User: The target is 2-amino-4-hydroxy-6-hydroxymethyldihydropteridine pyrophosphokinase from Pseudomonadota: MKLAYVALGANLGDPIATVRAAIEALAALPGHRLKAVSSLYRTAPVGLLGQPDFINAVVALETPLLPESLLAELFAIEARFGRQRGIRNAPRTLDLDLLFHGDSHSDDPRLTLPHPRMHERAFVLAPLAEIAPAFILPGHGPITGLLDACADQGIERLPATALAA

The starting binder is a nanobody: QLQLVESGGGLVQPGGSLRLSCEASGSDFGHYLMAWYRQAPGKQRELVAWINPFGITDYADSVKGRFTISRDNAKNTVYLQMNSLRPEDTAIYYCAAEKKDLLDRTEHWGKGTPVTVSS

The predicted pose of the binder on its target:
């Protein structure tokens, strides 16, 4: 069993409901256990004018799967969420990104681990720092310092009732 | 910049078969999720099938068991084998490629290849 960190994002339809349902889908994967769940966060879309705000979260997930196999399950979940909205061929409404998988290191461009750009984004760092405040990102330093460096990015932590409802 | 060219469309009788091909020009084909969409006259474009970089596939319910998507990364090509074709499969079929990274999405589309299923 390895501890994996997964980032979730949604901005179409009912993004809070989408992120909650995705967390449930991750916890329901065979042999997986949900170890930590961040608050939900609202963030402005970076570089994409005219898009609604995103709802973001990070989870810590115990997994028996290797990184490639877990990534494939994440993709399958994303695909099911597009179809479960009842609109075939709708744009994908859920993004799942693998941030860490234990101590795994990979330069494979299909699956780079640790995730190569998480240090640049408050919408990953804030929820990650909430559930793993002592985390030190290899090559970049402590997560709390990295989050301070992203202070100009608009992000709002939602109350706990948003996740529980 | 990835460019996609579909081929293999045509006229076929109900119950027949066609194999569509989509050839990509670009150095990172293997990093993309590849998909086939179709659009019938007067209808919205619909997802038919997809295959990810690791070979995992899924299909629209209307084509499960009849269509098979596959990819050959050495040839930068994705295929759609269409068996037991029905008149409702008549559409323009589009190849699409998608890649994402933390809310950033890149997508490319082919110009389409027409498929007509009629007596």
């Amino acid at each position: 069993m390895k501890l994996a960190y997964v980032a979730l994002g949604a901005n179409l339809g009912d993004p809070i409901a989408t992120v909650r349902a995705a967390i449930e889908a991750l916890a329901a994967l065979p042999g997986h256990r949900l170890k930590a769940v961040s608050s939900l966060y609202r963030t402005a879309p970076v570089g994409l004018l005219g898009q609604p705000d995103f709802i973001n979260a990070v989870v810590a997930l115990e997994t028996p799967l290797l990184p490639e196999s877990l990534l494939a399950e994440l993709f399958a979940i994303e695909a099911r969420f597009g179809r479960q909205r009842g609109i075939r061929n709708a744009p994908r409404t859920l993004d799942l990104d693998l941030l860490f998988h234990g101590d795994s290191h990979s330069d494979d461009p299909r699956l780079t681990l640790p995730h190569p750009r998480m240090h640049e984004r408050a919408f990953v760092l804030a929820p990650l720092a909430e559930i793993a405040p002592a985390f030190i990102l290899p090559g970049h330093g402590p997560i709390t310092g990295l989050l301070d460096a992203c202070a100009d990015q608009g992000i709002e932590r939602l109350p706990a009732t948003a996740l529980a409802a | 910049q990835l460019q996609l060219v579909e081929s293999g469309g045509g006229l076929v009788q109900p119950g027949g078969s066609l194999r569509l091909s989509c050839e990509a020009s670009g150095s990172d084909f293997g990093h993309y999720l590849m998909a086939w969409y179709r659009q019938a006259p007067g209808k919205q474009r619909e997802l038919v099938a997809w295959i990810n970089p690791f070979g995992i596939t899924d299909y629209a319910d209307s084509v499960k068991g009849r269509f098979t998507i596959s990819r050959d990364n050495a040839k930068n090509t994705v295929y759609l084998q269409m068996n037991s074709l029905r008149p409702e499969d008549t559409a323009i079929y589009y190849c699409a490629a998608e890649k994402k990274d933390l809310l950033d999405r890149t997508e490319h589309w082919g110009k389409g290849t027409p498929v007509t299923v009629s007596s």

Where does it sit?

Expert: CDR1 and CDR2 lie against the target's helix around A72 and F75 and its P109–L111 loop. CDR3 reaches a site lined by target D95, D97, H115, R117 and F123. Numbering is sequential along each chain, not by antibody convention. Every structure and outcome here is a computational prediction, not an assay result.

User: Binder F54 rests against target E68, R110 and L111. Rate the mutation F54->G for binding.

Expert: Harmful, by prediction, so the start remains the running best. The variant cannot be placed reliably, probably because glycine leaves nothing to cover that patch.

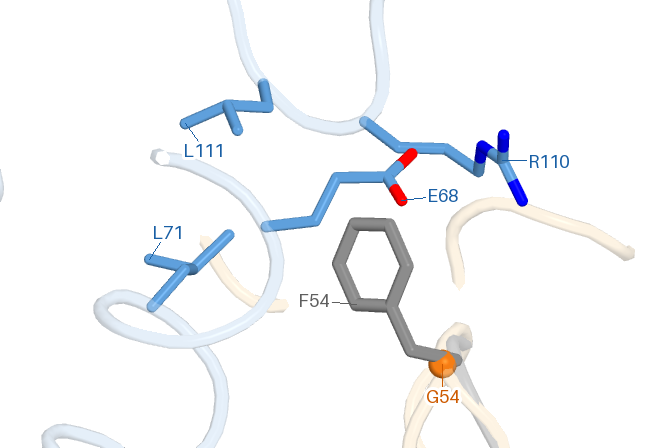
F54->G laid onto the earlier pose, with the old side chain gray, the new residue orange and target E68, R110 and L111 blue. The close-ups each come from a single predicted structure, whose polar contacts are dashed; the text goes by what most predictions agree on, which may be fewer bonds.

User: Binder H31 touches target P109 and R110. Claim: H31->L is predicted to beat the running best. Agree or disagree?

Expert: Agree, modelled binding is far better, and this becomes the running best. L31 keeps both neighbours, while binder R105 gains a salt bridge to target E78. Leucine may better suit the proline ring and the arginine's hydrocarbon stem.

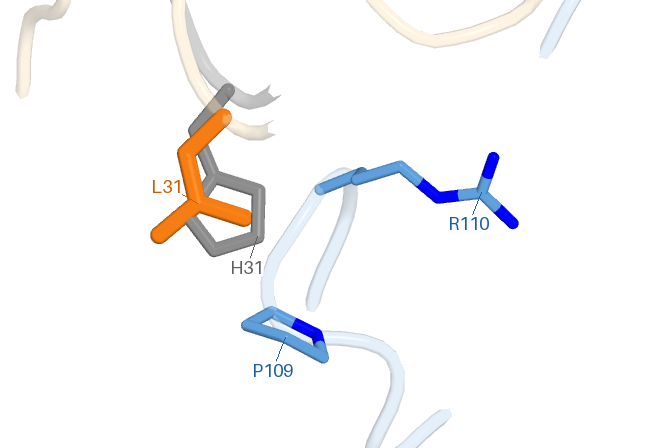
H31->L beside target P109 and R110.

User: Binder F54 covers its patch, L103 touches target F54, D95 and F123, and binder R105 pairs with target E78 and D95. Do F54->G, L103->R and R105->F make the binder stick better?

Expert: No, predicted binding is far worse, with no dependable pose. F54->G already hurts alone, and the other mutations' shares cannot be separated.

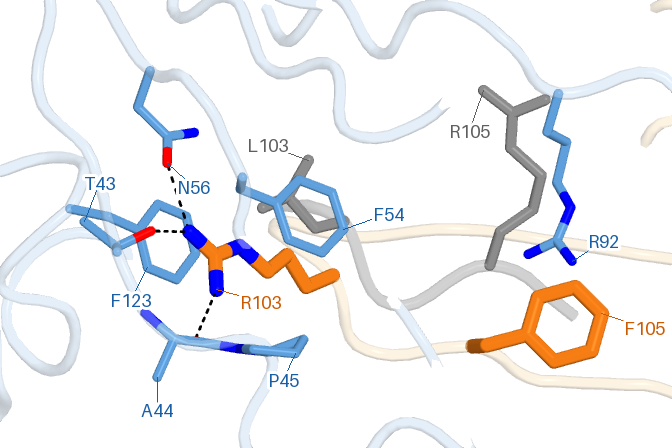
L103->R and R105->F near target T43, F54, R92 and F123.

User: Binder D101 hydrogen-bonds to target H115 and salt-bridges to target R117. D101->W: good idea or bad idea?

Expert: Bad idea; expected binding drops. Tryptophan still leans on target R117 but makes neither polar contact, and binder R105 loses both salt bridges. Those losses probably outweigh any added packing.

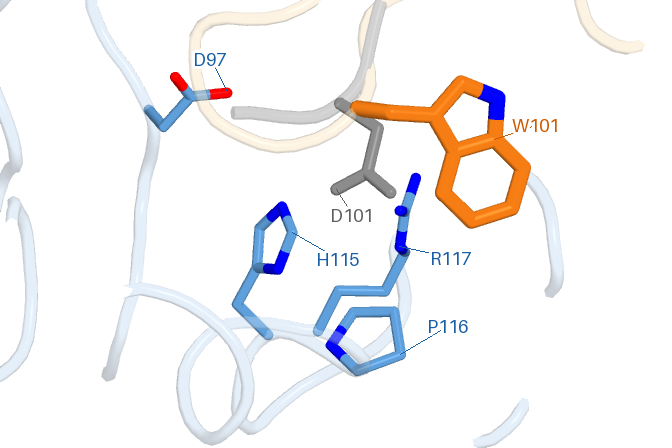
D101->W beside target D97, H115 and R117.

User: Binder P53 and F54 both contact target R110, and binder L103 lies against target F54 and F123. Do P53->Y, F54->M and L103->H hurt?

Expert: Yes, they hurt predicted binding badly. The pose shifts, with Y53 reaching target L71 and F75 and H103 hydrogen-bonding to target N56. M54 retains only target E68, which may contribute, though no mutation is isolated.

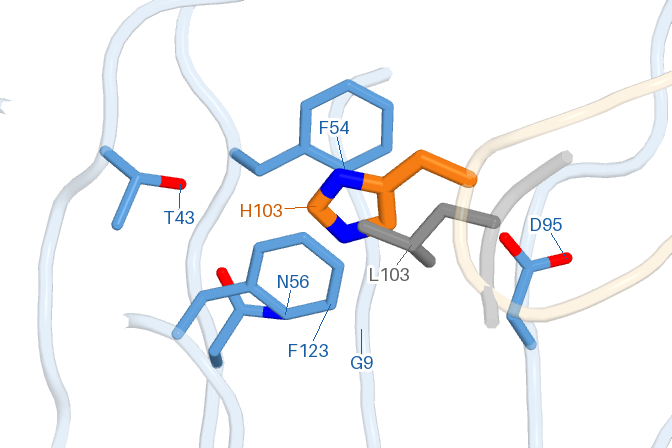
L103->H among target F54, N56, D95 and F123.

User: Binder E98 pairs with target R85, while binder L103 and R105 both meet target D95. Rate E98->A, L103->V and R105->Y together.

Expert: Harmful, the predictions suggest. A98 has no lasting contact, V103 touches only target F123, and Y105 only target R92. Lost salt bridges and thinner packing are plausible causes.

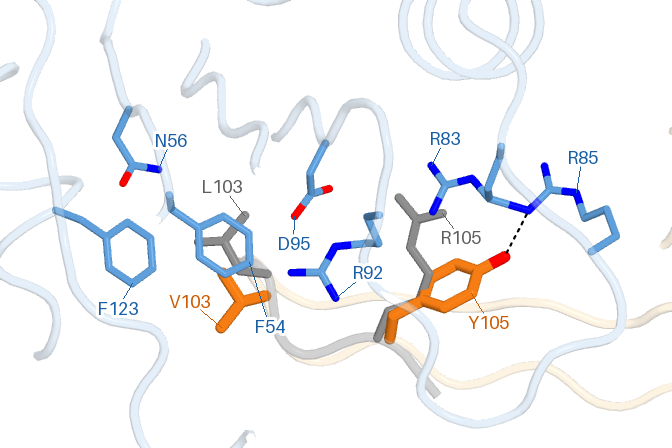
R105->Y and L103->V near target R92, D95 and F123.

User: Binder K100 pairs with target E78 and D97, L102 nestles among target D97, H115, R117, F123 and V124, and L103 touches target F54, D95 and F123. Claim: K100->H, L102->S and L103->Y improve predicted binding. Agree or disagree?

Expert: Agree, this variant is computed to bind better and becomes the running best. In a shifted pose, H100 meets target F75, E78 and R92, and S102 hydrogen-bonds to target D97. Y103 takes over most of L102's former neighbours, perhaps offsetting the salt bridges lost by binder D101 and R105. No single mutation can take the credit.

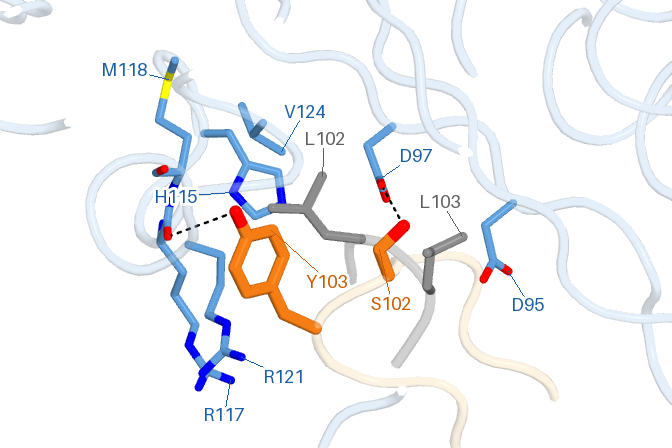
L103->Y and L102->S near target D97, H115 and R117, with the old binder laid onto the new pose.

User: Binder F54 still lies against target E68, R110 and L111. Does F54->E make the binder stick better?

Expert: No, modelled binding is much worse, and no trustworthy pose emerges. Glutamate presumably gives up the ring's packing while bringing negative charge near target E68.

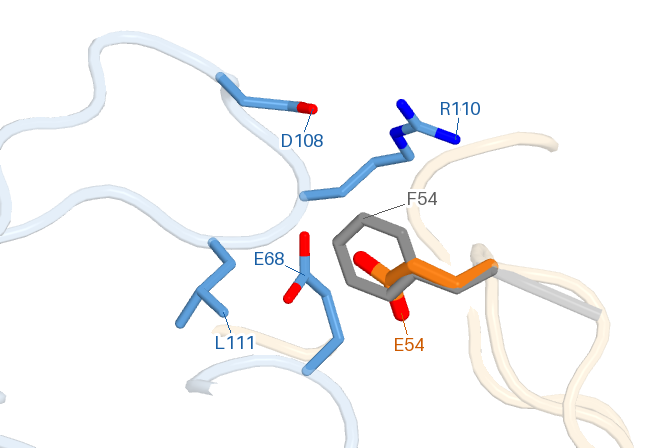
F54->E laid onto the earlier pose beside target E68, R110 and L111.

User: Binder L31 touches target P109 and R110, D101 bonds to target H115, and R105 pairs with target D95. L31->Q, D101->E and R105->K: good idea or bad?

Expert: Bad idea; predicted binding falls sharply. The pose moves, Q31 keeps only target P109, E101 has no steady partner, and binder S102 loses its bonds to target D97. K105 pairs with target E78, D95 and D97, but those salt bridges apparently cannot compensate.

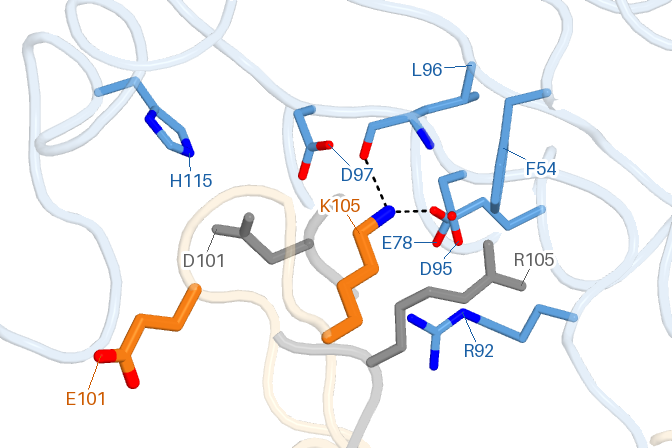
R105->K and D101->E near target E78, D95, D97 and H115.

User: Binder N52 grazes target A72, F54 covers target R110, and R105 pairs with target D95. Do N52->Y, F54->R and R105->N hurt?

Expert: Yes, expected binding suffers greatly. The placement is too uncertain for contacts to explain it, though removing binder F54's ring is a likely contributor.

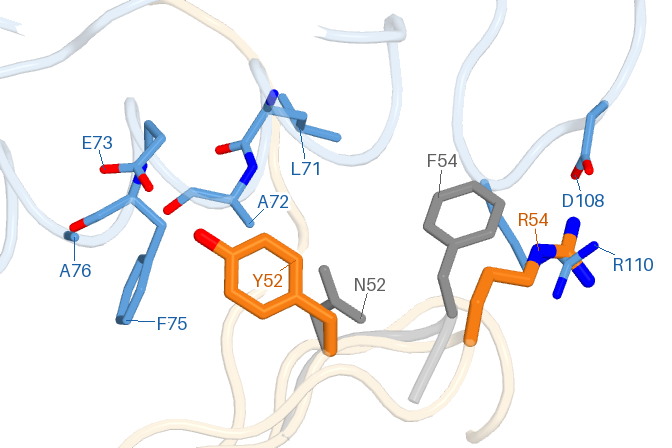
F54->R and N52->Y laid onto the earlier pose near target A72, F75 and R110.

User: Binder L33 sits against target F75. Rate L33->Y.

Expert: Very harmful, by prediction. The variant has no convincing pose, possibly because tyrosine is too bulky for the space beside target F75.

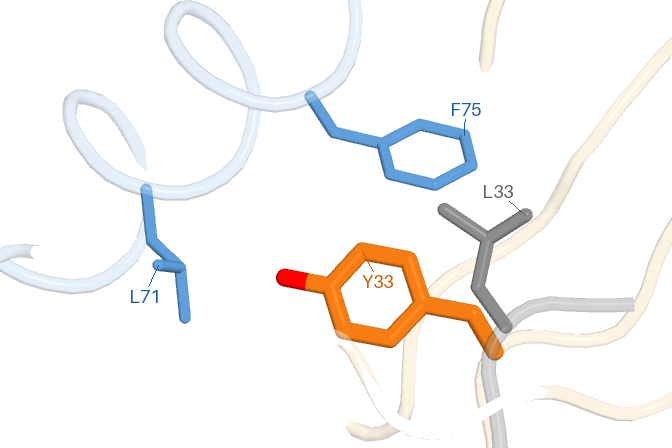
L33->Y beside target L71 and F75.

User: Binder S102 bonds to target D97, Y103 lies among target H115, R117 and F123, and R105 pairs with target D95. Claim: S102->L, Y103->R and R105->H are predicted to beat the running best. Agree or disagree?

Expert: Agree, computed binding improves, and all three carry forward. L102 refills its pocket, and H105 hydrogen-bonds to target D95. R103 bonds to target T43, N56 and the A44 backbone while lying along target L48, F54 and F123. Binder D101 also regains its salt bridge to target R117. Filling both neighbouring pockets may explain the joint gain.

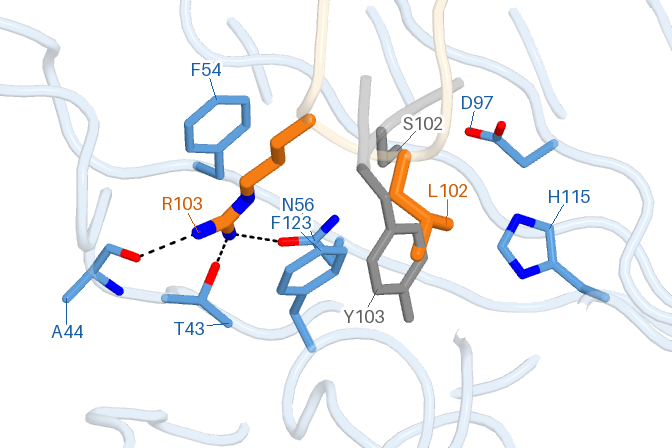
Y103->R and S102->L among target T43, N56, D97 and F123.

User: Binder L31 touches target P109 and R110, H100 bonds to target E78, D97 and the L96 backbone, and D104 has no steady partner. Do L31->Y, H100->N and D104->W make it stick better?

Expert: No, predicted binding is worse. Y31 keeps the same neighbours and W104 reaches target L48, R121 and F123, but N100 only brushes target E78 and R92. Losing the histidine's hydrogen bonds may outweigh the new packing.

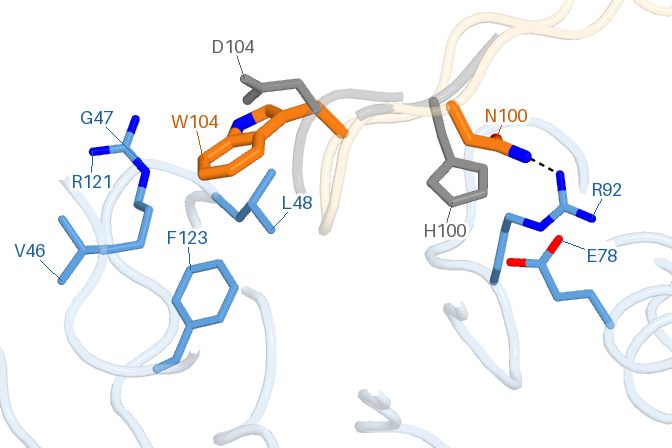
H100->N and D104->W near target L48, E78, R92 and F123.

User: Binder F54 covers target R110, H100 bonds to target E78 and D97, and H105 to target D95. F54->G, H100->R and H105->R: good idea or bad?

Expert: Bad idea; modelled binding drops steeply, leaving no reliable pose. F54->G probably contributes, so the arginines cannot be judged separately.

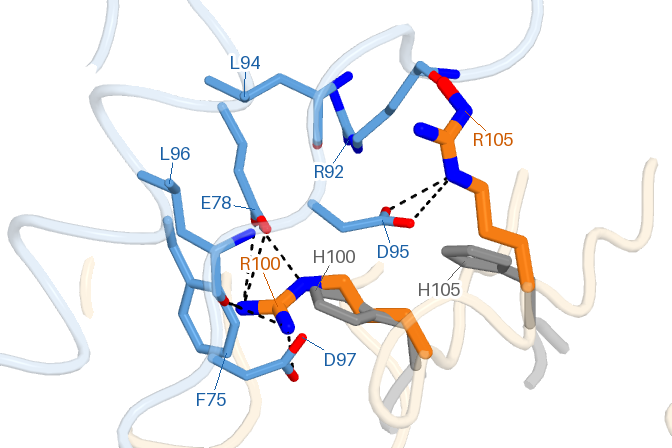
H100->R and H105->R near target E78, R92, D95 and D97.

User: Does H100->V alone hurt, replacing the binder histidine bonded to target E78, L96 and D97?

Expert: Yes, it hurts predicted binding. Valine only skims target D95 and D97, and its side chain cannot hydrogen-bond. New salt bridges from binder E98 and E107 to target R85 seem insufficient to compensate.

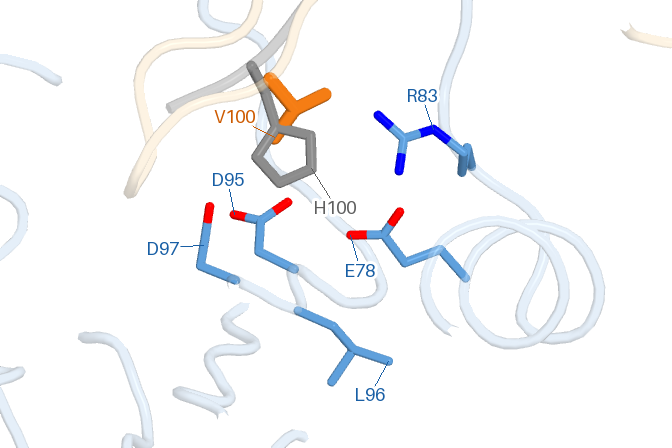
H100->V among target E78, D95, L96 and D97.

User: Binder L33 touches target F75, F54 touches target E68, R110 and L111, and I56 touches target A72. Rate L33->I, F54->Y and I56->V.

Expert: Strongly harmful, by prediction. Y54 loses target L111, but the other contacts persist and hardly explain so large a drop. This surface may demand precise shapes.

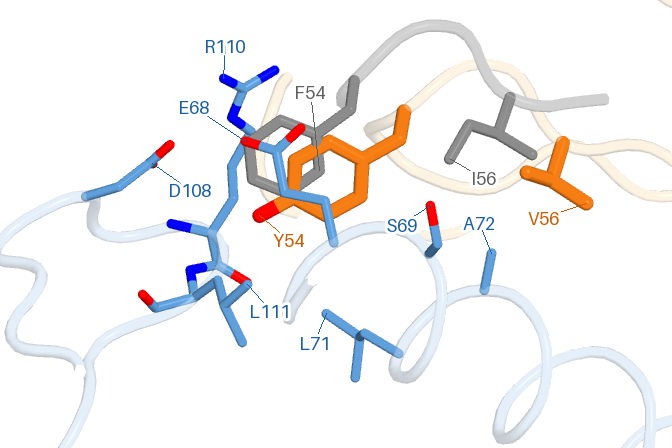
F54->Y and I56->V near target E68, A72, R110 and L111.

User: Binder L31 rests on target P109 and R110. Claim: L31->D improves predicted binding. Agree or disagree?

Expert: Disagree; it is expected to bind worse. Aspartate scarcely reaches either residue, suggesting that nonpolar packing matters more here than a charge opposite to target R110's.

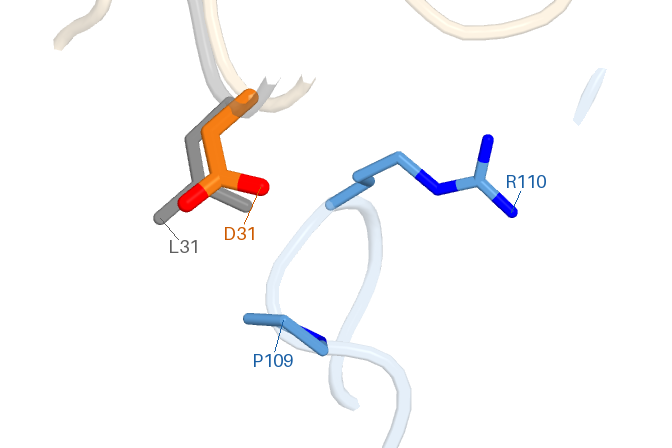
L31->D beside target P109 and R110.

User: Which variant ranks highest overall?

Expert: The one carrying H31->L, K100->H, L103->R and R105->H relative to the start. It has a confidently modelled interface and far better predicted binding than the start: QLQLVESGGGLVQPGGSLRLSCEASGSDFGLYLMAWYRQAPGKQRELVAWINPFGITDYADSVKGRFTISRDNAKNTVYLQMNSLRPEDTAIYYCAAEKHDLRDHTEHWGKGTPVTVSS

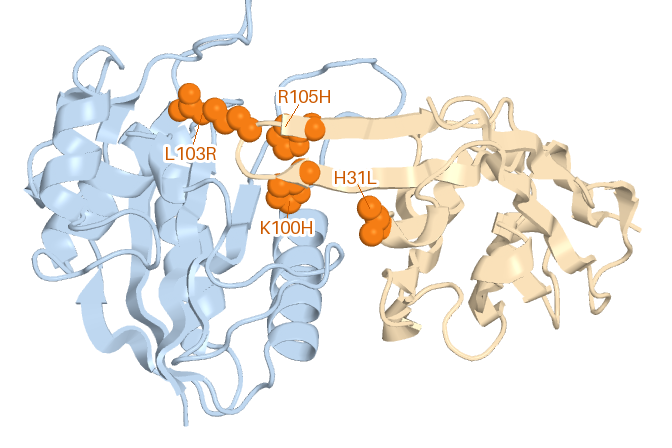
The whole final complex, with the target pale blue, the binder pale orange and side chains that differ from the start as orange spheres.

User: What does this target want from a binder?

Expert: In CDR1 and CDR2, the predictions favor closely fitted nonpolar side chains: L31 against target P109 and R110, F54 against target E68, R110 and L111, and L33, W50 and I56 along the target helix bearing A72 and F75.

In CDR3, they favor hydrogen bonds around a nonpolar anchor. H100 engages target E78 and D97, D101 engages target H115 and R117, and L102 fills the pocket by target F123 and V124. R103 reaches target T43 and N56, and H105 meets target D95, though both are supported only in combination.

The predictions argue against replacing binder F54, or placing tyrosine at 33, aspartate at 31, valine at 100 or tryptophan at 101. They favor preserving these fitted contacts over trading them for extra bulk or salt bridges.